The target is a carboxypeptidase regulatory-like domain-containing protein from Winogradskyella.

Target sequence: MKLLFKFFLIPCFLTTVLSCEVHLEDNTRILVEGIIKDQDNMPVPDAKVSVHTRRSNFSGGENPYLLGEGYSASDGTFSVTSFYDKDEDFAIEIALNESYSTYVYKSNTLNFTPIDLTFNLETITLRKLANFNYNIVKTSSASSAITYSFRYVEGFCLEYFEGGTLNELQSVCYQERFISKTLNDDNPDYEWLLQVPIGEVVEFTYSINDEPEITEFITINESSYDFTFNY

Starting minibinder sequence: FADQPLEIRFRVRVRANGRNLVARLEVRLRPGPDGPVAEERIFFHDPDDDDPDDPPFVIYSRTPVRSEEDFEAVVLRFLNVLEHHYR

Backbone model:
């Protein structure tokens, strides 16, 4: 009985392992193409275009797995060959460096095969980012507290597609974010770096000692800002 | 729908501004001025800071939702942002 059970489990385990390896024998290939430009319609060369999927492991987790990789040319064009498997989640990630936003084309292959095995992303915009360094500093001698927030735009875009159709609610491009903290005599100072797309407006809102809120606006038209507010 | 106590929480390790931090991530259904919203919140903690009285540093956003399906879509979106934007 135990010996027969061992033989039965061994073939089932080997079948499961071979099923996992069937993915490695899938030679279906796709082309990912398009043009990368900045917000001034200038080409963005040397941007990394990578295609990833997630694969299960023995511990039941999922990890990124690279299916293809390439770089944009001097005119911003890219053409990347990648592996493609049916019924998997996948992502096309486009990024250059910390001075540019990141773009993600997210989808799965469930019941969808692109025309001519080609994902044509057309024109992808990577927006240039400014460094917005802020510093909230207590300089008064009186006991005081401040509650502040910054409303800013995050330099990230993810578009989720189902069957080649954009799902707007599962997508987010350049999302509005708020960052906030309360400071007082025990924790009087705070500093942080935000990376904000050039062309956006940062809103600074504060209240000192529960007084009515005051809002100031900072237009981001340079690559670096040092913002200091004393309370 | 608006009466449902919908909430999802999880924790991740992140690197932000040259620091290794722990982010507690939440998505909650909340009332809003134009109807219910999904509120996404990120709380940053320095694991080497043992001061429990320091108020949390919070990043947040709000998205209008009309149904449980919309709320689930915002949660899925937030998880995708986590996967691709926060290492």
């Amino acid at each position: 009985m135990k010996l027969l059970f061992k033989f039965f489990l061994i073939p089932c385990f080997l079948t499961t392992v071979l099923s996992c390896e069937v993915h490695l024998e899938d030679n279906t290939r796709i082309l990912v193409e398009g043009i990368i430009k900045d917000q001034d319609n200038m080409p963005v060369p040397d941007a990394k275009v990578s295609v990833h999927t997630r694969r299960s492991n023995f511990s039941g987790g999922e990890n990124p797995y690279l299916l293809g990789e390439g770089y944009s040319a001097s005119d911003g064009t890219f053409s990347v060959t990648s592996f493609y498997d049916k019924d998997e989640d996948f992502a096309i990630e486009i990024a250059l460096n910390e001075s540019y936003s990141t773009y993600v084309y997210k989808s799965n292959t469930l019941n969808f095969t692109p025309i001519d095995l080609t994902f044509n992303l057309e024109t992808i915009t990577l927006r240039k980012l400014a460094n917005f360094n802020y510093n909230i500093v207590k300089t008064s001698s009186a006991s005081s507290a401040i509650t502040y927030s910054f409303r800013y735009v995050e330099g990230f875009c993810l578009e989720y597609f189902e069957g080649g159709t954009l799902n707007e609610l599962q997508s987010v491009c350049y999302q509005e974010r708020f960052i906030s903290k309360t400071l007082n005599d025990d924790n009087p100072d705070y500093e942080w770096l935000l990376q904000v797309p050039i062309g956006e407006v940062v809103e600074f809102t504060y209240s000192i000692n529960d007084e009515p809120e005051i809002t100031e606006f900072i237009t981001i038209n340079e690559s670096s800002y040092d913002f200091t507010f004393n309370y | 729908f608006a009466d449902q106590p919908l909430e999802i929480r999880f924790r991740v390790r992140v690197r932000a501004n040259g620091r290794n931090l722990v982010a507690r991530l939440e998505v909650r259904l909340r009332p809003g001025p134009d109807g219910p919203v999904a509120e996404e919140r990120i709380f940053f903690h320095d694991p080497d800071d043992d001061d429990p009285d320091d108020p949390p540093f919070v990043i947040y956003s709000r998205t209008p939702v009309r149904s449980e399906e919309d709320f689930e879509a915002v949660v899925l979106r937030f998880l995708n942002v986590l996967e691709h934007h926060y290492r």

Every structure and every verdict on binding here comes from a computed prediction, with nothing measured.

## Position 60

What happens with Y60S, which trims a tyrosine on the binder's fourth strand to serine?

The mutant is expected to be a stronger binder than the start. It gives up the ring's contact with target F178 but keeps the backbone hydrogen bond to that residue. Binder E40 gains a salt bridge to target R177, and binder S61 a hydrogen bond to the backbone of target E176, so the smaller residue may let the strand settle better. Y60S is carried forward into the reference, the best design so far, on which each new mutant is built.

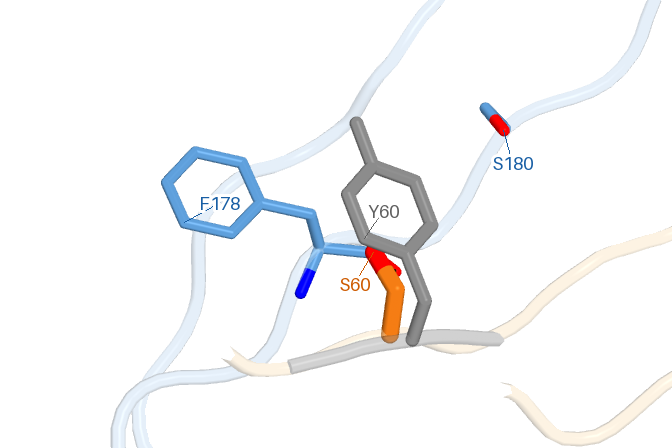
Y60S beside target F178 and S180, with the old side chain in gray, the new one in orange and target residues in blue. Here and below, any dashes link polar atoms that lie close in one sampled model; the text counts only contacts that most of the models share.

## Position 86

Does Y86R, in the loop after the binder's helix, make a difference?

It comes out level with the reference in the prediction and is not kept. The tyrosine touches and hydrogen-bonds to target E154, whereas the arginine finds no lasting partner despite its complementary charge. The tyrosine's contacts appear dispensable.

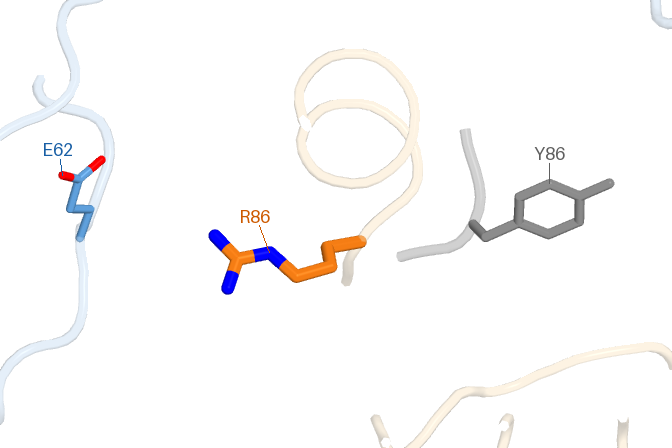
Y86R near target E62, with the old binder laid onto the new pose.

## Position 44

How does F44E, which puts an acid on the binder's third strand, fare?

The change is predicted to be tolerated, without a gain, so F44 stays. The phenylalanine only grazes target W192, while the glutamate hydrogen-bonds to target Y190. Elsewhere, binder I59 loses contact with target R177 and binder D53 approaches the like charge of target D186, which may offset the new bond.

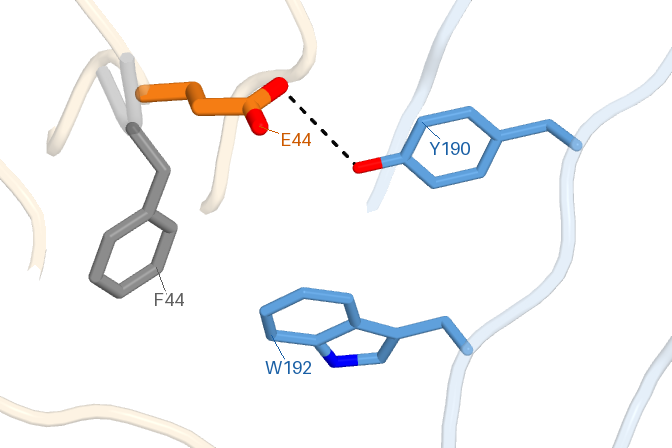
F44E with target Y190 and W192.

## Position 56

What does P56L do at the beginning of the binder's fourth strand?

This mutant comes out ahead in the prediction. The proline merely brushes target S180 and K181, but the leucine makes a backbone hydrogen bond to K181. Proline lacks an amide hydrogen and restricts the backbone, so replacing it plausibly improves strand pairing. Binder R19 also takes over from L21 against target W192, while binder D54 loses its salt bridge to target K181. The reference becomes Y60S/P56L.

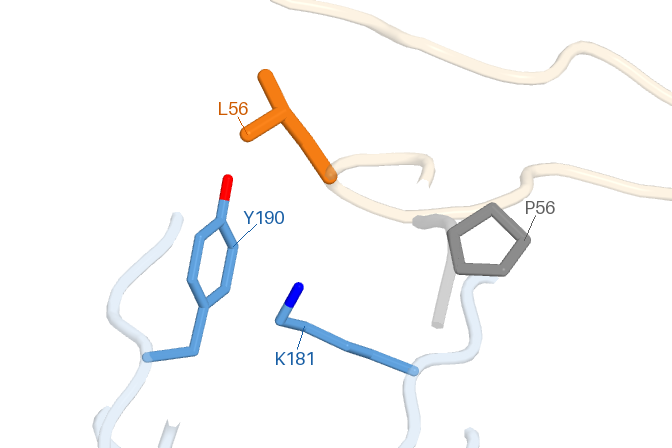
P56L with target K181 and Y190, the old binder superimposed on the new pose.

## A phenylalanine at 84

What follows from H84F on the binder's helix?

Predicted binding is about the same, and the reference keeps H84. The histidine lies against target V104, K106 and F156 and hydrogen-bonds to K106. The phenylalanine retains V104 and F156 and adds target R55, A91 and L158, while binder N80 now bonds to K106. The wider contact seems to be an even trade for the histidine's polar one.

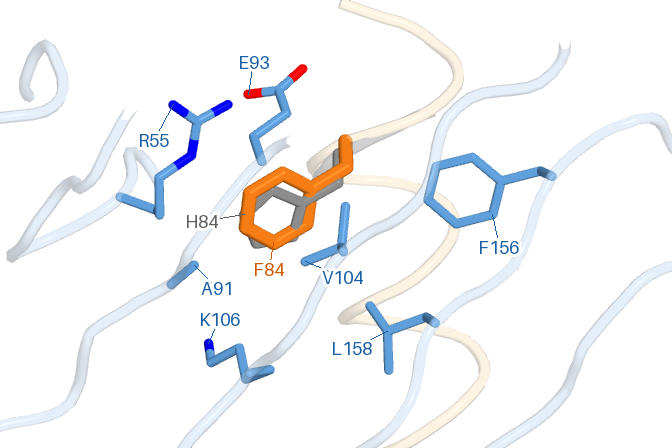
H84F among target R55, A91, E93, V104, K106, F156 and L158.

## Position 57

How does the binder's fourth strand respond to the hydroxyl added by F57Y?

The change is predicted to be damaging and is dropped. The phenylalanine nestles against target I179, Y190 and W192. The tyrosine loses Y190, and binder A16 loses its contact with W192. This largely nonpolar patch probably suits a plain ring better than a longer one with a polar tip.

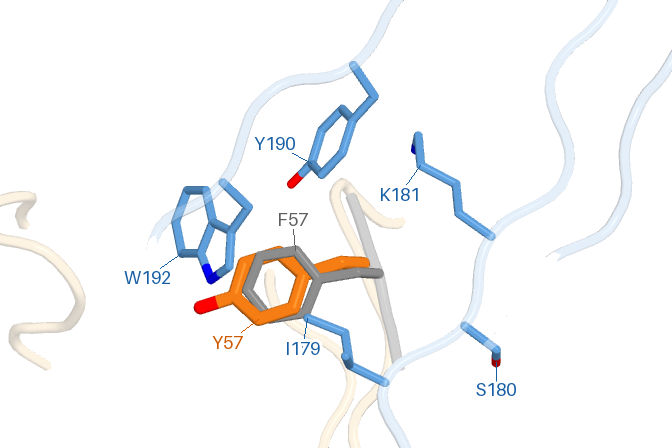
F57Y with target I179, S180, K181, Y190 and W192.

## Position 40

What if E40Y swaps an acid for an aromatic ring on the binder's third strand?

The mutant is expected to be a far weaker binder, so E40 remains. The glutamate hydrogen-bonds to target Q175 and forms a salt bridge with target R177. The tyrosine touches and hydrogen-bonds to R177 but cannot balance its charge, a likely part of the cost. Binder S61 also loses its bond to R177, and binder V81 separates from target F156.

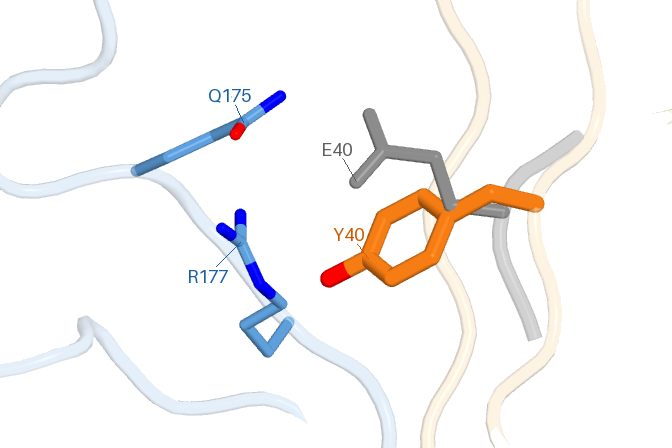
E40Y beside target Q175 and R177.

## A glutamate at 61

Where does S61E, on the binder's fourth strand, leave the design?

It falls far behind in the prediction and is discarded. The serine touches target Q175 and hydrogen-bonds to target R177 and the backbone of E176. The glutamate exchanges those bonds for one to Q175, which binder E40 stops bonding to. A longer, charged side chain may simply not fit where serine does.

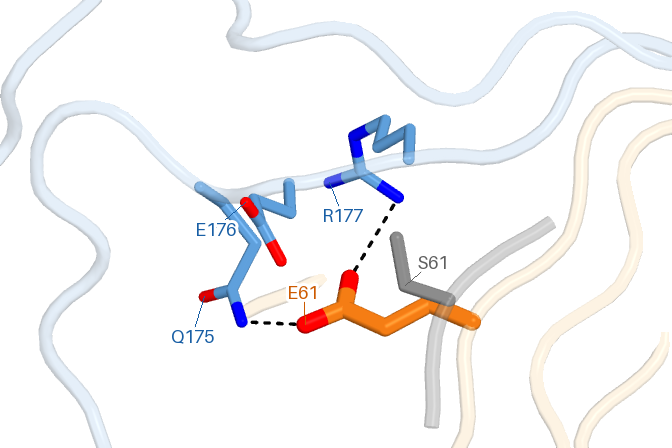
S61E with target Q175, E176 and R177.

## A tyrosine at 61

And S61Y, which offers a hydroxyl on a large ring at the same binder position?

This change is predicted to be very damaging as well, and S61 stays. The tyrosine lies along target R177 and hydrogen-bonds to it, but the bond to the target's E176 backbone goes, as do binder E40's links to Q175 and R177. Since an acid and an aromatic both do badly, size is the likeliest shared problem.

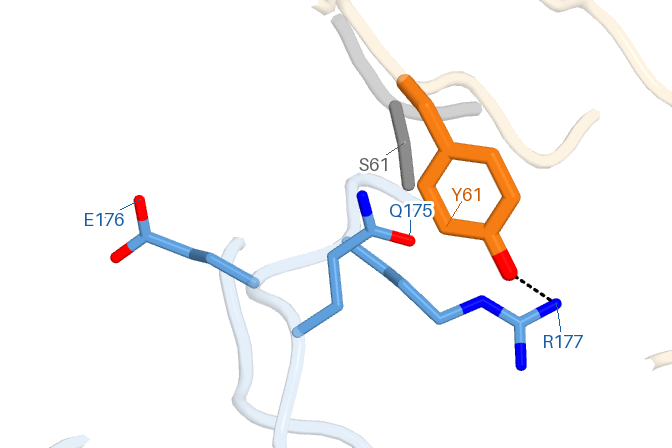
S61Y with target Q175, E176 and R177.

## Position 83

Does shortening an acid on the binder's helix with E83D matter?

The prediction puts the mutant on a par with the reference, which is unchanged. The glutamate forms salt bridges with target R54 and K106, whereas the aspartate only skims target residues R55 to F58. Those bridges apparently add little, perhaps because water competes well for exposed charges.

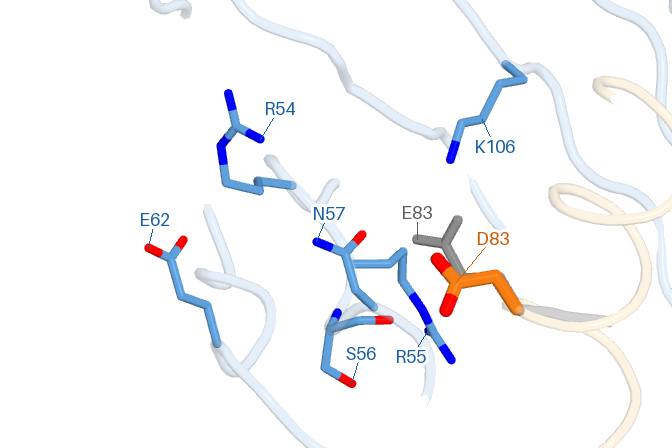
E83D near target R54, R55, S56, N57, E62 and K106.

## Position 16

What comes of A16F, a much larger side chain on the binder's first strand?

It is predicted to be tolerated but no better, and is not adopted. Alanine already rests against target W192, and phenylalanine meets the same residue without reaching another. There seems to be room for bulk here, but little reward.

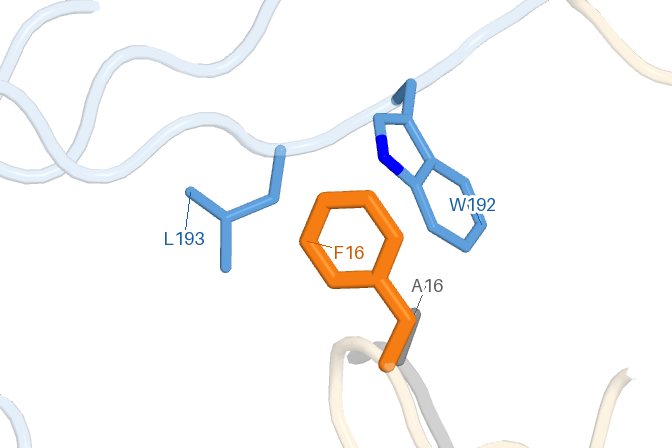
A16F beside target W192 and L193.

## Position 59

How does I59N, a polar change on the binder's fourth strand, turn out?

The mutant is expected to bind about as well as the reference, which retains I59. The isoleucine contacts target R177 and I179. The asparagine gives up I179 but hydrogen-bonds to target Y152 and R177, so polar bonds may make up for the lost nonpolar contact.

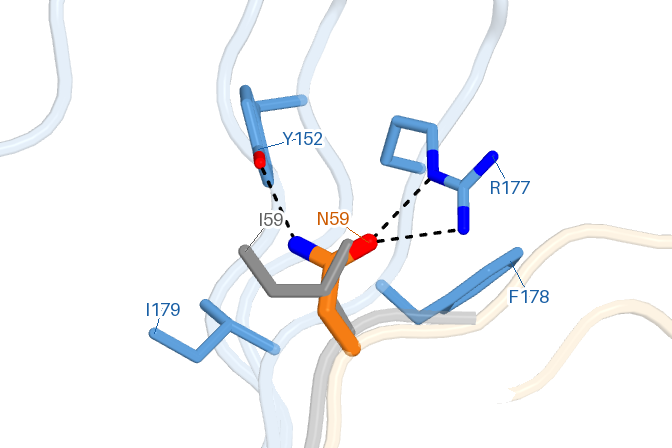
I59N with target Y152, R177, F178 and I179.

## Position 76

What is the effect of L76R, which adds a positive charge to the binder's helix?

It comes out neither ahead nor behind in the prediction, so L76 stays. Both side chains lean on target Q170, and the arginine's long hydrocarbon stem can presumably stand in for leucine. A new salt bridge between binder R87 and target E93 brings no evident benefit.

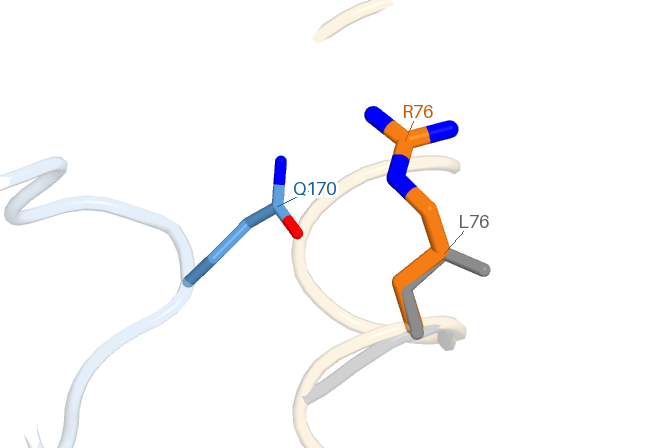
L76R next to target Q170.

## A serine at 84

What happens when H84S removes a ring from the binder's helix?

The change is predicted to be tolerated, though not advantageous, and is left out. The serine keeps only the contact with target F156, losing target V104 and K106. Binder N80 again picks up a hydrogen bond to K106, which may help explain why both serine and phenylalanine can replace this histidine.

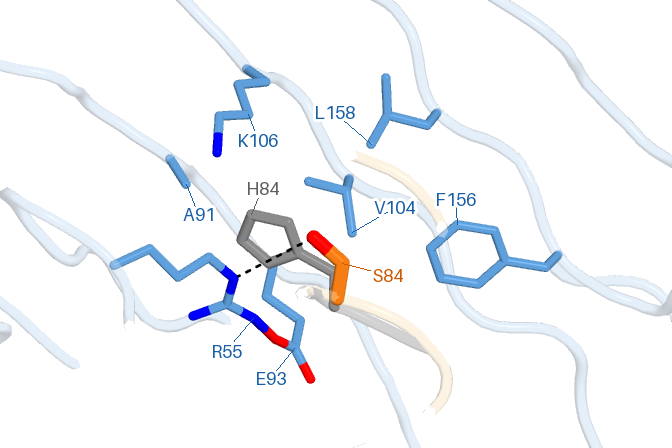
H84S among target R55, A91, E93, V104, K106, F156 and L158.

## Position 78

How does the design fare with F78E, an aromatic-to-acid change on the binder's helix?

The change is predicted to be advantageous. The phenylalanine has no consistent contact with the target, while the glutamate forms a salt bridge with target R177. Binder P55 gains a backbone hydrogen bond to target K181, and binder A73 meets target Q170. These gains appear to outweigh binder E40 losing its links to Q175 and R177, and binder R77 nearing the like charge of R177. F78E joins the reference.

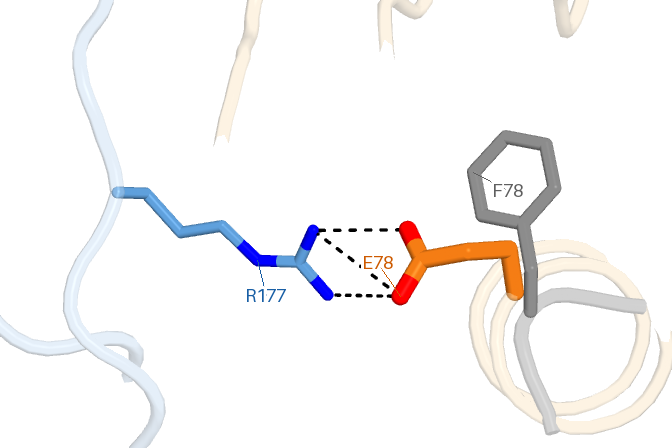
F78E beside target R177.

## Position 79

Does L79V, a smaller nonpolar residue on the binder's helix, alter anything?

The mutant ties with the reference in the prediction and is not carried forward. Neither leucine nor valine holds a steady contact with the target, which fits the unchanged result.

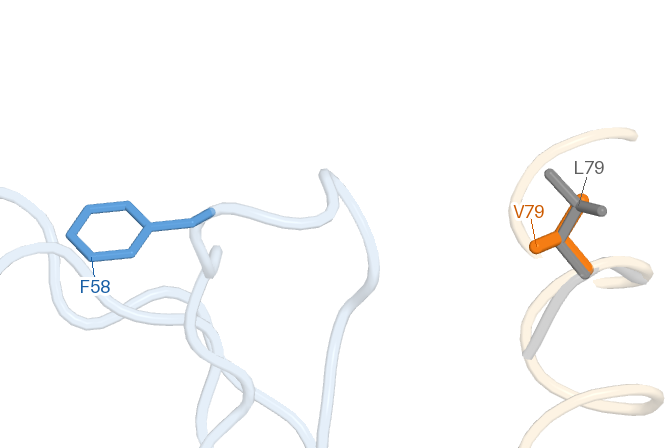
L79V near target F58.

## What the predictions favor

Which design ranks highest, and what does this target want from a binder?

The best is Y60S/P56L/F78E, which has a confidently modelled interface and is expected to be a far stronger binder than the start.

Its sequence: FADQPLEIRFRVRVRANGRNLVARLEVRLRPGPDGPVAEERIFFHDPDDDDPDDPLFVISSRTPVRSEEDFEAVVLRELNVLEHHYR

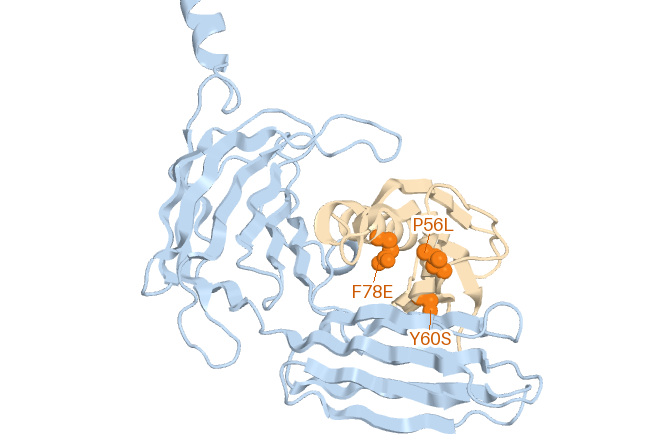
The whole final complex, with the target in pale blue, the binder in pale orange and the side chains changed by Y60S/P56L/F78E as orange spheres.

The predictions favor a binder whose fourth strand pairs, backbone to backbone, with the target strand from F178 to K181. Binder positions 56, 58 and 60 supply the hydrogen bonds, with leucine preferred to proline at 56 and serine to tyrosine at 60. Binder position 57 does better with phenylalanine than tyrosine against target I179, Y190 and W192.

Around target R177, they favor a small serine at binder position 61 and an acidic partner for the arginine, supplied by binder E40 in earlier references and by E78 in the best design. The changes to avoid most are glutamate or tyrosine at 61 and tyrosine at 40.

The binder's helix covers a further surface that includes target K106, F156 and L169 to V172. The changes tried at binder positions 76, 79, 83 and 84 leave predicted binding about the same, as do those at 16, 44, 59 and 86. Extra contact alone earns little in these predictions, which respond most to the fit of the paired strand and to charge and size near target R177.